# Design review: a nanobody against Legionellaceae SecA

The starting design is a 126-residue nanobody that lays its CDR3 loop along a strand of its target, the preprotein translocase subunit SecA from Legionellaceae. Every structure and outcome here is computed, and none rests on a binding measurement.

Target sequence, possibly a single domain of the protein: MNDELDSKKMNEMDILRLFYDEMVAQGVTREQVFLSIEEEAAAKLSQKIKAPVSVEDAQKLADICIANEWLERTTADPNYKYLSLTENGLQIVLVNQYT

Starting design: EVQLVESGGGLVQPGGSLRLSCAASGRISSFYRMAWYRQAPGKGRELVAGIISSGSTDYADSVKGRFTISRDNAKNTLYLQMNSLRPEDTAVYYCVATRRVRIGLSFDDPEFYDYWGQGTLVTVSS

Modelled complex:
């Protein structure tokens, strides 16, 4: 990985935008969209921001989103599977999307 | 609880046709995606064809041009029309569905689907 790729900063908004972009692309509500932060999700983020994304980095940003109540876990296990966008998280995305 | 029940399987000659049906106990219009999987003896399950709530369809390369997925909301039934059947199409065919969209999983991943039918056997033999 070269230094130019390392200078790209992924933030918690990139995680939330995955949900919104999928809602729009599929014509579904936020309650229907779930995220599993594993290799395939990290690859999708990497393509969107045009920089390498590790699963661990994406998980750290998801932790910030969960702490802010923008995302929530839908399983009993404290894992990064089946994360759901909350109504507060949707409002954050809507406020911060391009106009 | 959602139940999916397949029918229409059977024995058919190469080049023949079959139409599979999948009846659902819940309204099929509530699903984001329905699809057909198949599993040949000794092999893993593979996606054959799918349809999403917008009506958009997708097919495995091996069946493009020969199979057509469709649904009829009034009859609450998903269909798979199989034409020009080949011995390689011999498998148990499963109707599958989900109400959820899962980022980070492809349609090819069986974990994408919450509901699975019991399967119907299609045998293509000369």
């Amino acid at each position: 990985m070269n230094d130019e790729l390392d200078s790209k900063k992924m933030n918690e908004m990139d995680i939330l935008r995955l949900f919104y972009d999928e809602m729009v692309a599929q014509g579904v509500t936020r309650e229907q969209v779930f995220l599993s932060i594993e290799e395939e999700a990290a690859a999708k983020l990497s393509q969107k921001i045009k920089a390498p994304v590790s699963v661990e980095d994406a998980q750290k940003l998801a932790d910030i989103c969960i702490a802010n109540e923008w995302l929530e876990r839908t399983t009993a296990d404290p894992n990064y599977k089946y994360l759901s966008l909350t109504e507060n998280g949707l409002q954050i995305v809507l406020v911060n999307q391009y106009t | 609880e959602v139940q999916l029940v397949e029918s229409g399987g059977g024995l058919v000659q190469p080049g023949g046709s079959l139409r599979l049906s999948c009846a659902a106990s819940g309204r099929i219009s509530s699903f984001y995606r329905m699809a057909w999987y198949r599993q040949a003896p000794g092999k893993g399950r593979e996606l054959v064809a799918g349809i999403i709530s917008s009506g958009s369809t997708d097919y495995a390369d091996s069946v493009k041009g020969r199979f057509t997925i469709s649904r009829d909301n009034a009859k609450n039934t998903l269909y798979l029309q199989m034409n020009s059947l080949r011995p390689e199409d011999t498998a148990v065919y499963y109707c599958v569905a989900t109400r959820r969209v899962r980022i980070g999983l492809s349609f090819d991943d069986p974990e994408f689907y919450d509901y699975w039918g019991q399967g119907t056997l299609v045998t293509v033999s000369s």

Numbering is sequential along each chain and follows no antibody scheme. Binder Val101 forms backbone hydrogen bonds with target Gln32 and Phe34, and its side chain meets Glu22, Val28 and Val33. Binder Ile103 continues the pairing with target Phe34 and Ser36 and sits in a pocket formed by Leu18, Phe19, Glu22, Val33, Leu35 and Lys44. Binder Arg100 rests on target Phe34, while binder Arg102 and, in CDR1, Tyr32 touch and hydrogen-bond to target Tyr82 and Gln26, respectively.

## 1. Ser53→Asn and Arg102→Ile

The short version for Ser53→Asn with Arg102→Ile: much better predicted binding than the starting design. In CDR2, Ser53 only grazes target Gln26, whereas the longer asparagine hydrogen-bonds to it, and binder Tyr32 gives up its own bond there. Ile102 loses arginine's hydrogen bond but lies against both target Phe34 and Tyr82. A nonpolar side chain plausibly suits these rings, though neither substitution is tested alone. Both are carried forward.

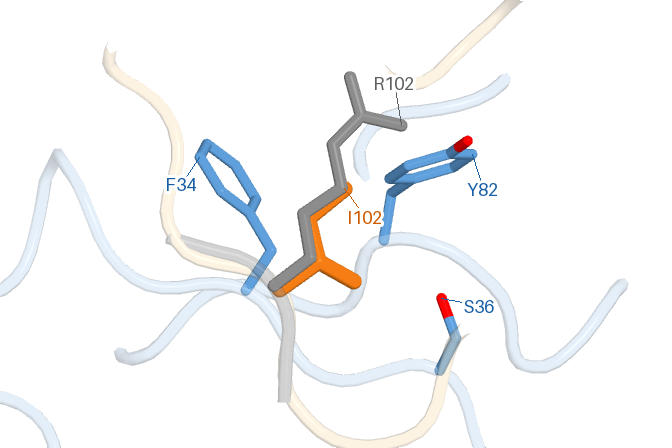
Arg102→Ile, with the old side chain in gray, the new one in orange, and target Phe34, Ser36 and Tyr82 in blue. Throughout, dashed lines are the polar contacts of just the one model drawn; the text follows the consensus of the predictions, so the two can differ.

## 2. Arg99→Trp and Gly104→Arg

With Arg99→Trp and Gly104→Arg present, the binder's hold is predicted to loosen sharply. Beforehand, Arg99 brushes target Gln32, and Gly104 lies close to target Ser36, Glu38, Glu40 and Ala41. The variant has no reliable placement, so crowding where the glycine was is only a guess. Neither CDR3 substitution is kept.

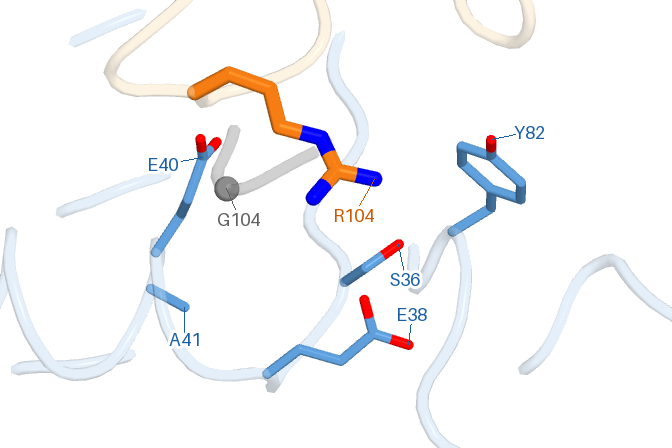
Gly104→Arg beside target Ser36, Glu38, Glu40, Ala41 and Tyr82.

## 3. Tyr32→Leu and Asp109→Tyr

The binder bearing Tyr32→Leu and Asp109→Tyr is predicted to fall far short of the best design so far. Position 32 moves its contact from target Gln26 to Val28. In CDR3, Asp109 has a salt bridge to target Lys81, which tyrosine exchanges for contact with target Tyr82. Losing the charge pair may contribute, and both substitutions are dropped.

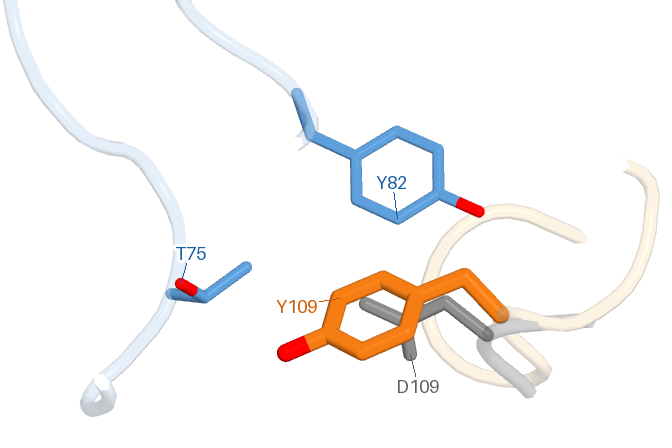
Asp109→Tyr near target Thr75 and Tyr82, with the old binder laid onto the new pose.

## 4. Ile103→Met and Asp109→Gln

At a quick pass, Ile103→Met with Asp109→Gln seems to hurt predicted binding badly, and neither is retained. No dependable complex emerges. Flexible methionine may fit the pocket at target Leu18, Val33 and Leu35 less well than branched isoleucine, and neutral glutamine cannot reproduce the salt bridge to target Lys81.

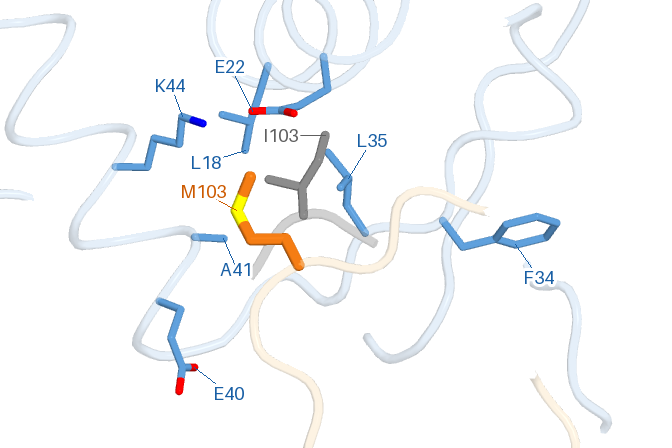
Ile103→Met among target Leu18, Glu22, Leu35 and Lys44.

## 5. Tyr32→Arg and Val101→Ile

In short, Tyr32→Arg with Val101→Ile gives much worse predicted binding. Where tyrosine leans on target Gln26, Arg32 bonds to that residue's backbone and touches target Val28. Ile101 preserves valine's contacts and also reaches Val28. These added contacts do not explain the decline, and the pair is discarded.

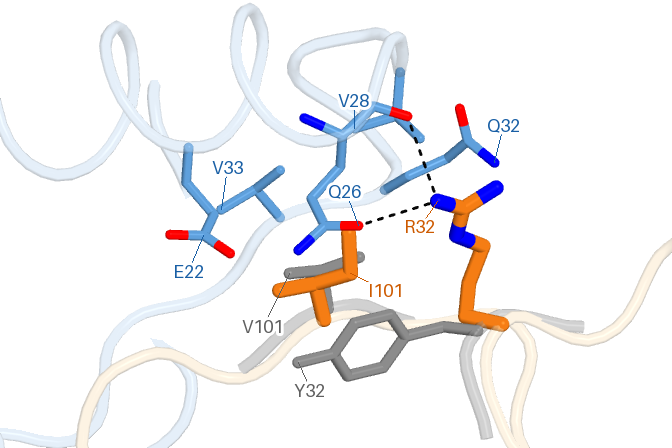
Val101→Ile and Tyr32→Arg with target Glu22, Gln26, Val28 and Val33.

## 6. Val101→Thr and Glu111→Asp

Provided Val101→Thr and Glu111→Asp are present, the binder's hold is expected to loosen. Threonine retains the backbone pairing but loses contact with target Gln26, and its hydroxyl may suit this partly nonpolar site less than valine's methyl. CDR3 position 111 only skims target Tyr82 with either acid. The best design so far is unchanged.

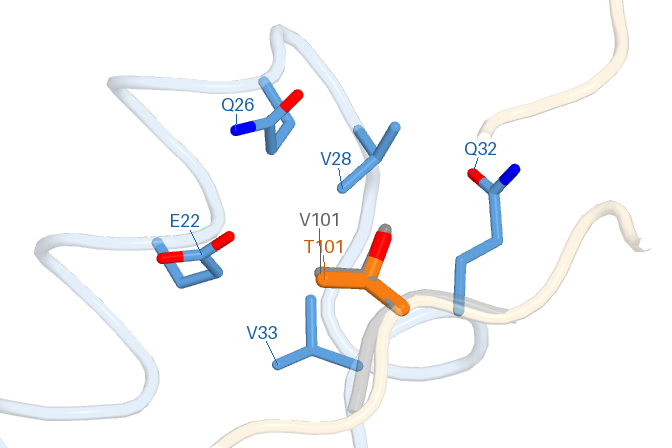
Val101→Thr with target Glu22, Gln26, Val28 and Val33.

## 7. Ile52→Leu and Phe112→Asn

The binder bearing Ile52→Leu and Phe112→Asn outperforms the best design so far in the predictions. Phe112, in CDR3, hardly reaches target Tyr82, whereas asparagine engages it through hydrogen bonds, including a backbone bond. Binder Glu111 now lies against that ring, and binder Leu105 leaves it. Position 52 in CDR2 has no lasting contact either way, so the new polar bonds are the likelier, though unproven, cause. Both substitutions are carried forward.

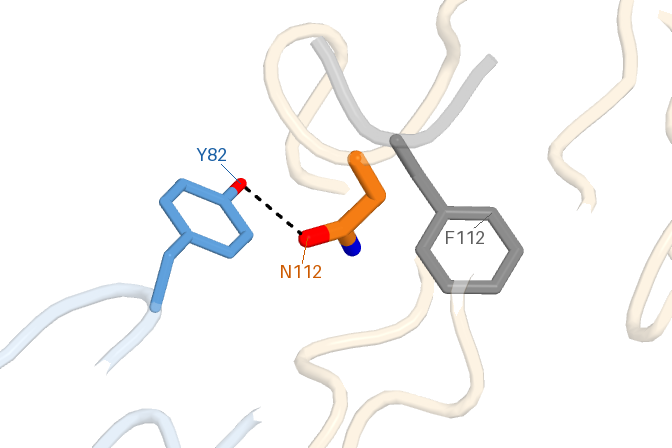
Phe112→Asn beside target Tyr82.

## 8. Arg100→Lys and Asp114→Glu

On a quick reading, Arg100→Lys with Asp114→Glu seems very harmful to modelled binding. Arg100 lies against target Phe34 and Tyr82, but lysine holds neither, perhaps because it lacks arginine's flat guanidinium group. Position 114, late in CDR3, makes no stable contact before or after. Both substitutions are set aside.

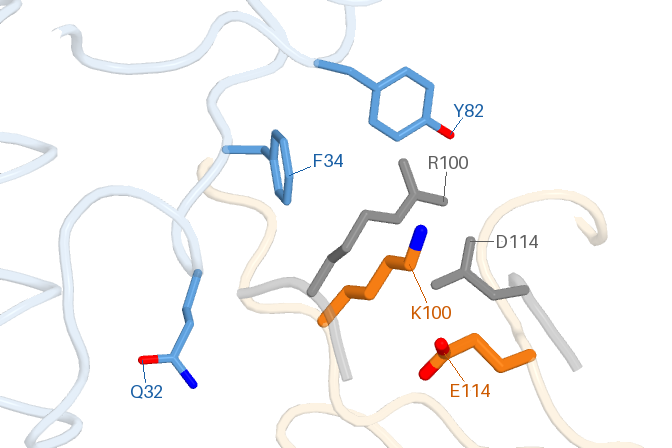
Arg100→Lys and Asp114→Glu with target Gln32, Phe34 and Tyr82.

## 9. Phe31→Leu and Arg99→Lys

The short version for Phe31→Leu with Arg99→Lys: much weaker expected binding, so neither stays. Position 31 in CDR1 has no persistent target contact in either form. Lys99 lacks arginine's faint touch on target Gln32, and binder Glu111 stops resting on target Tyr82. Such small changes hardly account for so large a loss.

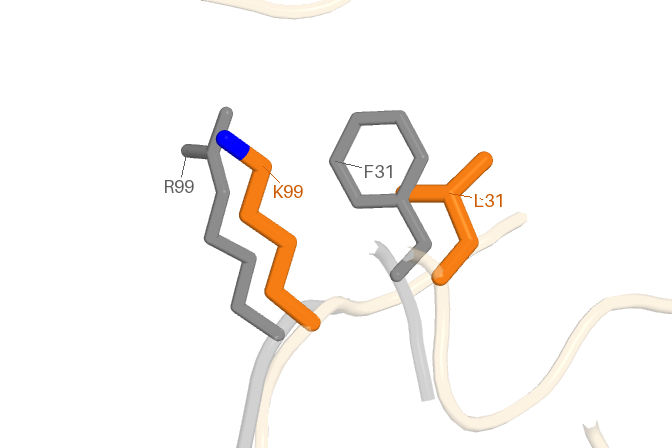
Arg99→Lys and Phe31→Leu, with no target residue close enough to draw.

## 10. Arg99→Ala and Arg100→Lys

With Arg99→Ala and Arg100→Lys in place, the modelled hold loosens greatly. Neither new residue keeps steady contact, so position 100 again lets go of target Phe34 and Tyr82. Binder Ile102 gains contact with Phe34, apparently without compensating. The result fits a role for either arginine or both, and both are preserved.

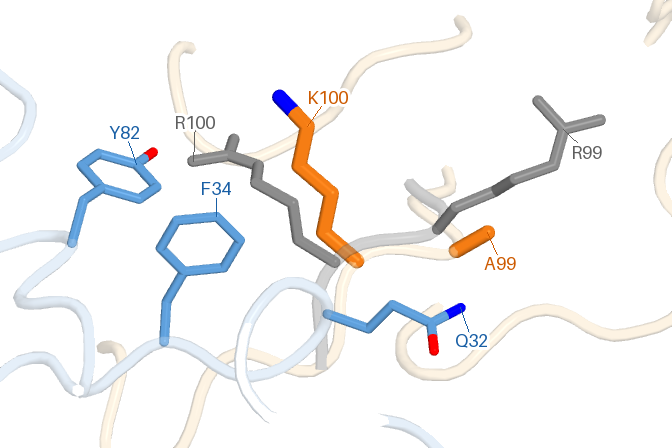
Arg100→Lys and Arg99→Ala with target Gln32, Phe34 and Tyr82.

## 11. Ile102→Val and Gly104→Ser

The binder bearing Ile102→Val and Gly104→Ser is computed to trail the best design so far by a wide margin and is dropped. Its position on the target is uncertain. Valine may be too short to cover target Tyr82 as isoleucine does, or serine may lack room where glycine passes target Ser36, Glu40 and Ala41.

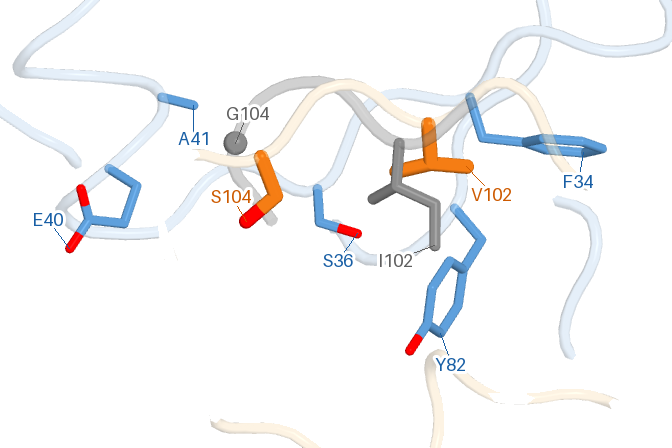
Ile102→Val and Gly104→Ser laid onto the earlier pose, near target Phe34, Ser36, Ala41 and Tyr82.

## 12. Ile102→Phe and Asn112→Phe

At a glance, Ile102→Phe with Asn112→Phe seems to damage predicted binding severely. Phe102 touches target Phe34 as well as Tyr82, but the hydrogen bonds from binder Asn112 and Glu111 to Tyr82 disappear. Although binder Asp109 gains a bond there, the result suggests that the earlier polar arrangement matters. Neither substitution is kept.

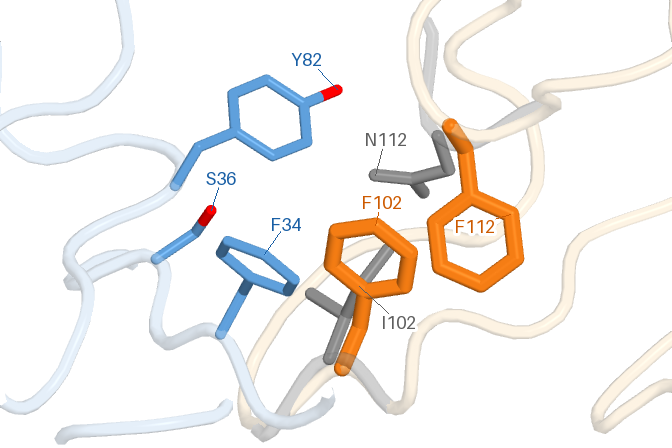
Ile102→Phe and Asn112→Phe with target Phe34, Ser36 and Tyr82.

## 13. Asn53→Ser and Val101→Gln

In brief, Asn53→Ser with Val101→Gln gives far worse predicted binding and no trustworthy pose. The pair removes the asparagine that bonds to target Gln26 and puts a long polar side chain where valine nestles against target Glu22, Gln26 and Val33. Either could be costly, and both are left behind.

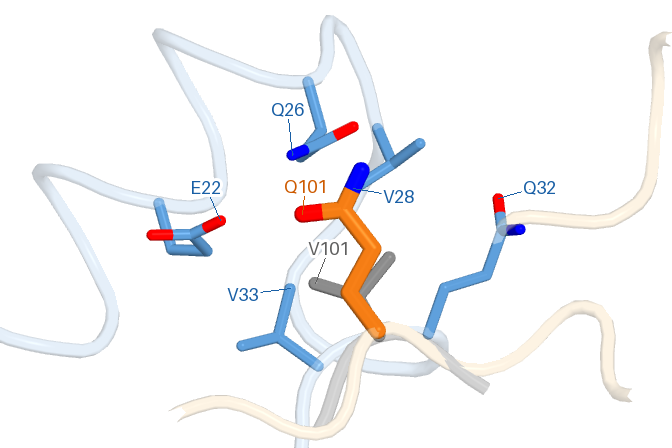
Val101→Gln laid onto the earlier pose, among target Glu22, Gln26, Val28 and Val33.

## 14. Val101→Glu and Ser106→Arg

Once Val101→Glu and Ser106→Arg are present, the hold is expected to weaken drastically. The binder cannot be placed with confidence. Glutamate at valine's site would face target Glu22, so repulsion is plausible. CDR3 Ser106 only brushes target Glu38, and nothing shows arginine forming a salt bridge there. The pair is rejected.

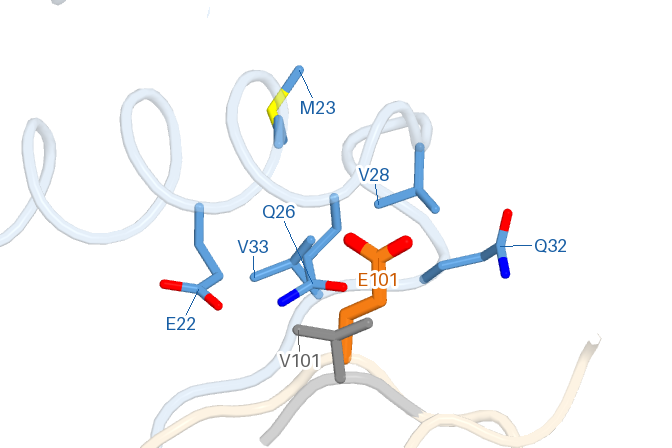
Val101→Glu laid onto the earlier pose, among target Glu22, Met23, Gln26 and Val33.

## 15. Asn53→Ser and Ile102→Phe

The binder bearing Asn53→Ser and Ile102→Phe is predicted to underperform the best design so far and is not adopted. Ser53 loses the hydrogen bond to target Gln26. Phe102 adds contact with target Phe34, but binder Arg100 and Glu111 lose their contacts with target Tyr82. As in design 12, the larger ring may displace its neighbors.

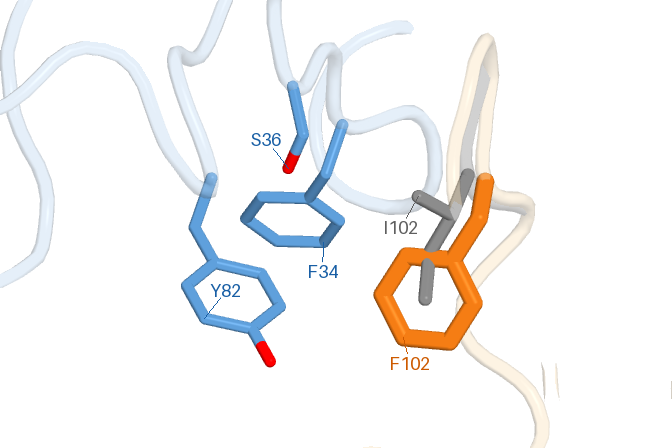
Ile102→Phe with target Phe34, Ser36 and Tyr82.

## 16. Ile102→Pro and Ile103→Ala

Quick pass on Ile102→Pro with Ile103→Ala: predicted binding seems to suffer heavily. No credible pose results, and both isoleucines stay. Proline, replacing the residue that rests on target Tyr82, could distort the paired strand, while alanine would leave the pocket at target Leu18, Val33 and Leu35 largely empty.

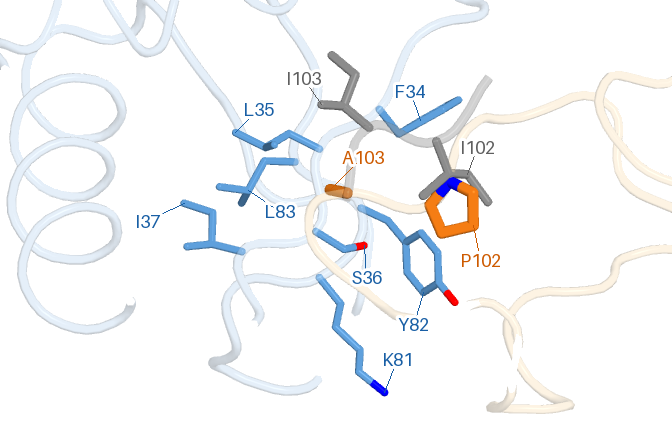
Ile103→Ala and Ile102→Pro laid onto the earlier pose, near target Phe34, Leu35, Ser36 and Tyr82.

## 17. Phe31→Leu and Arg33→Ala

The short version for Phe31→Leu with Arg33→Ala: better predicted binding, and both are carried forward. Neither CDR1 position contacts the target steadily before or after, and binder Arg100 loses its contact with target Tyr82, so the interface offers no explanation. Leu31 also appears in the much poorer design 9, which suggests that the accompanying substitutions make the difference.

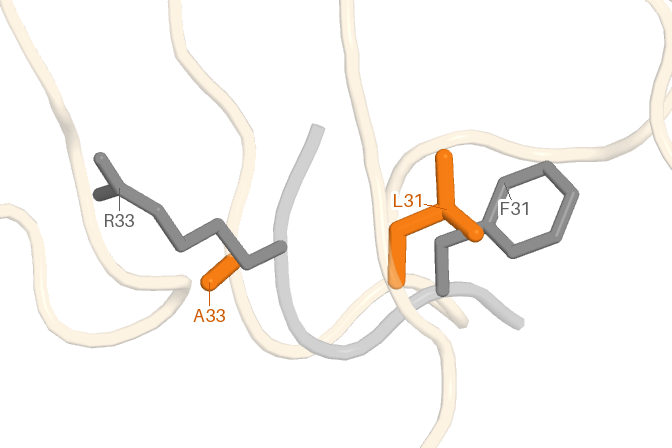
Phe31→Leu and Arg33→Ala, with no target residue near enough to show.

## 18. Asn53→Arg and Arg100→Tyr

Provided Asn53→Arg and Arg100→Tyr are present, the predicted hold loosens. Arg53 still hydrogen-bonds to target Gln26, and Tyr100 rests on target Phe34 as arginine does. The matching contacts leave the decline unexplained, and neither substitution is kept.

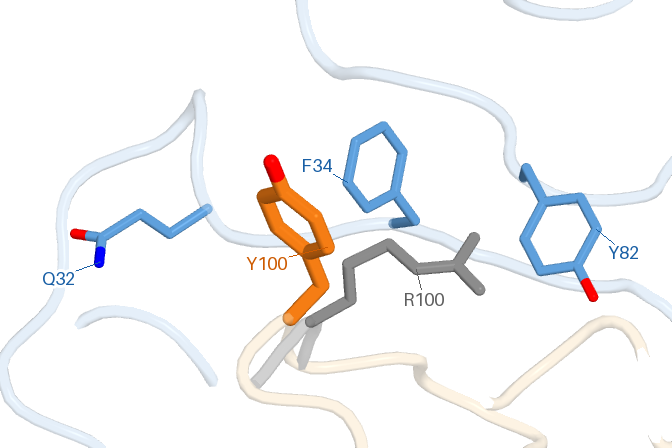
Arg100→Tyr with target Gln32, Phe34 and Tyr82.

## The final design and what the target wants

Design 17 is the overall best, with a confidently modelled interface and far better predicted binding than the start. It carries Phe31→Leu, Arg33→Ala, Ile52→Leu, Ser53→Asn, Arg102→Ile and Phe112→Asn.

Final sequence: EVQLVESGGGLVQPGGSLRLSCAASGRISSLYAMAWYRQAPGKGRELVAGILNSGSTDYADSVKGRFTISRDNAKNTLYLQMNSLRPEDTAVYYCVATRRVIIGLSFDDPENYDYWGQGTLVTVSS

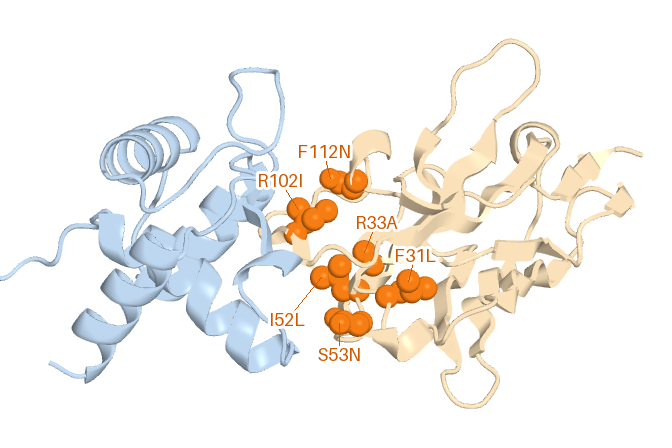
The final complex, with the target in pale blue, the binder in pale orange and side chains that differ from the start as orange spheres.

The predictions favor a CDR3 whose backbone pairs with target Gln32, Phe34 and Ser36 and which carries branched nonpolar side chains. Compact Val101 lies against target Glu22, Gln26 and Val33, Ile102 covers target Tyr82, and Ile103 fills the pocket around target Leu18, Phe19 and Leu35. Beside them, binder Arg100 rests on target Phe34.

Around this core, the predictions favor polar partners. Target Gln26 takes a hydrogen bond from binder Asn53 and contact from Tyr32. Target Lys81 forms salt bridges with binder Asp109 and Glu111, and target Tyr82 hydrogen-bonds with binder Glu111 and Asn112.

In the binder, the predictions disfavor polar or larger residues at 101, phenylalanine, valine or proline at 102, and loss of the charge at 109. Every tested replacement of Tyr32, Arg99, Arg100, Ile103 or Gly104 also belongs to a poorer design, even when lysine preserves an arginine's charge. Because substitutions come in pairs throughout, each preference is an inference, but together they favor keeping the closely fitted strand and its polar surroundings over adding bulk for extra contact.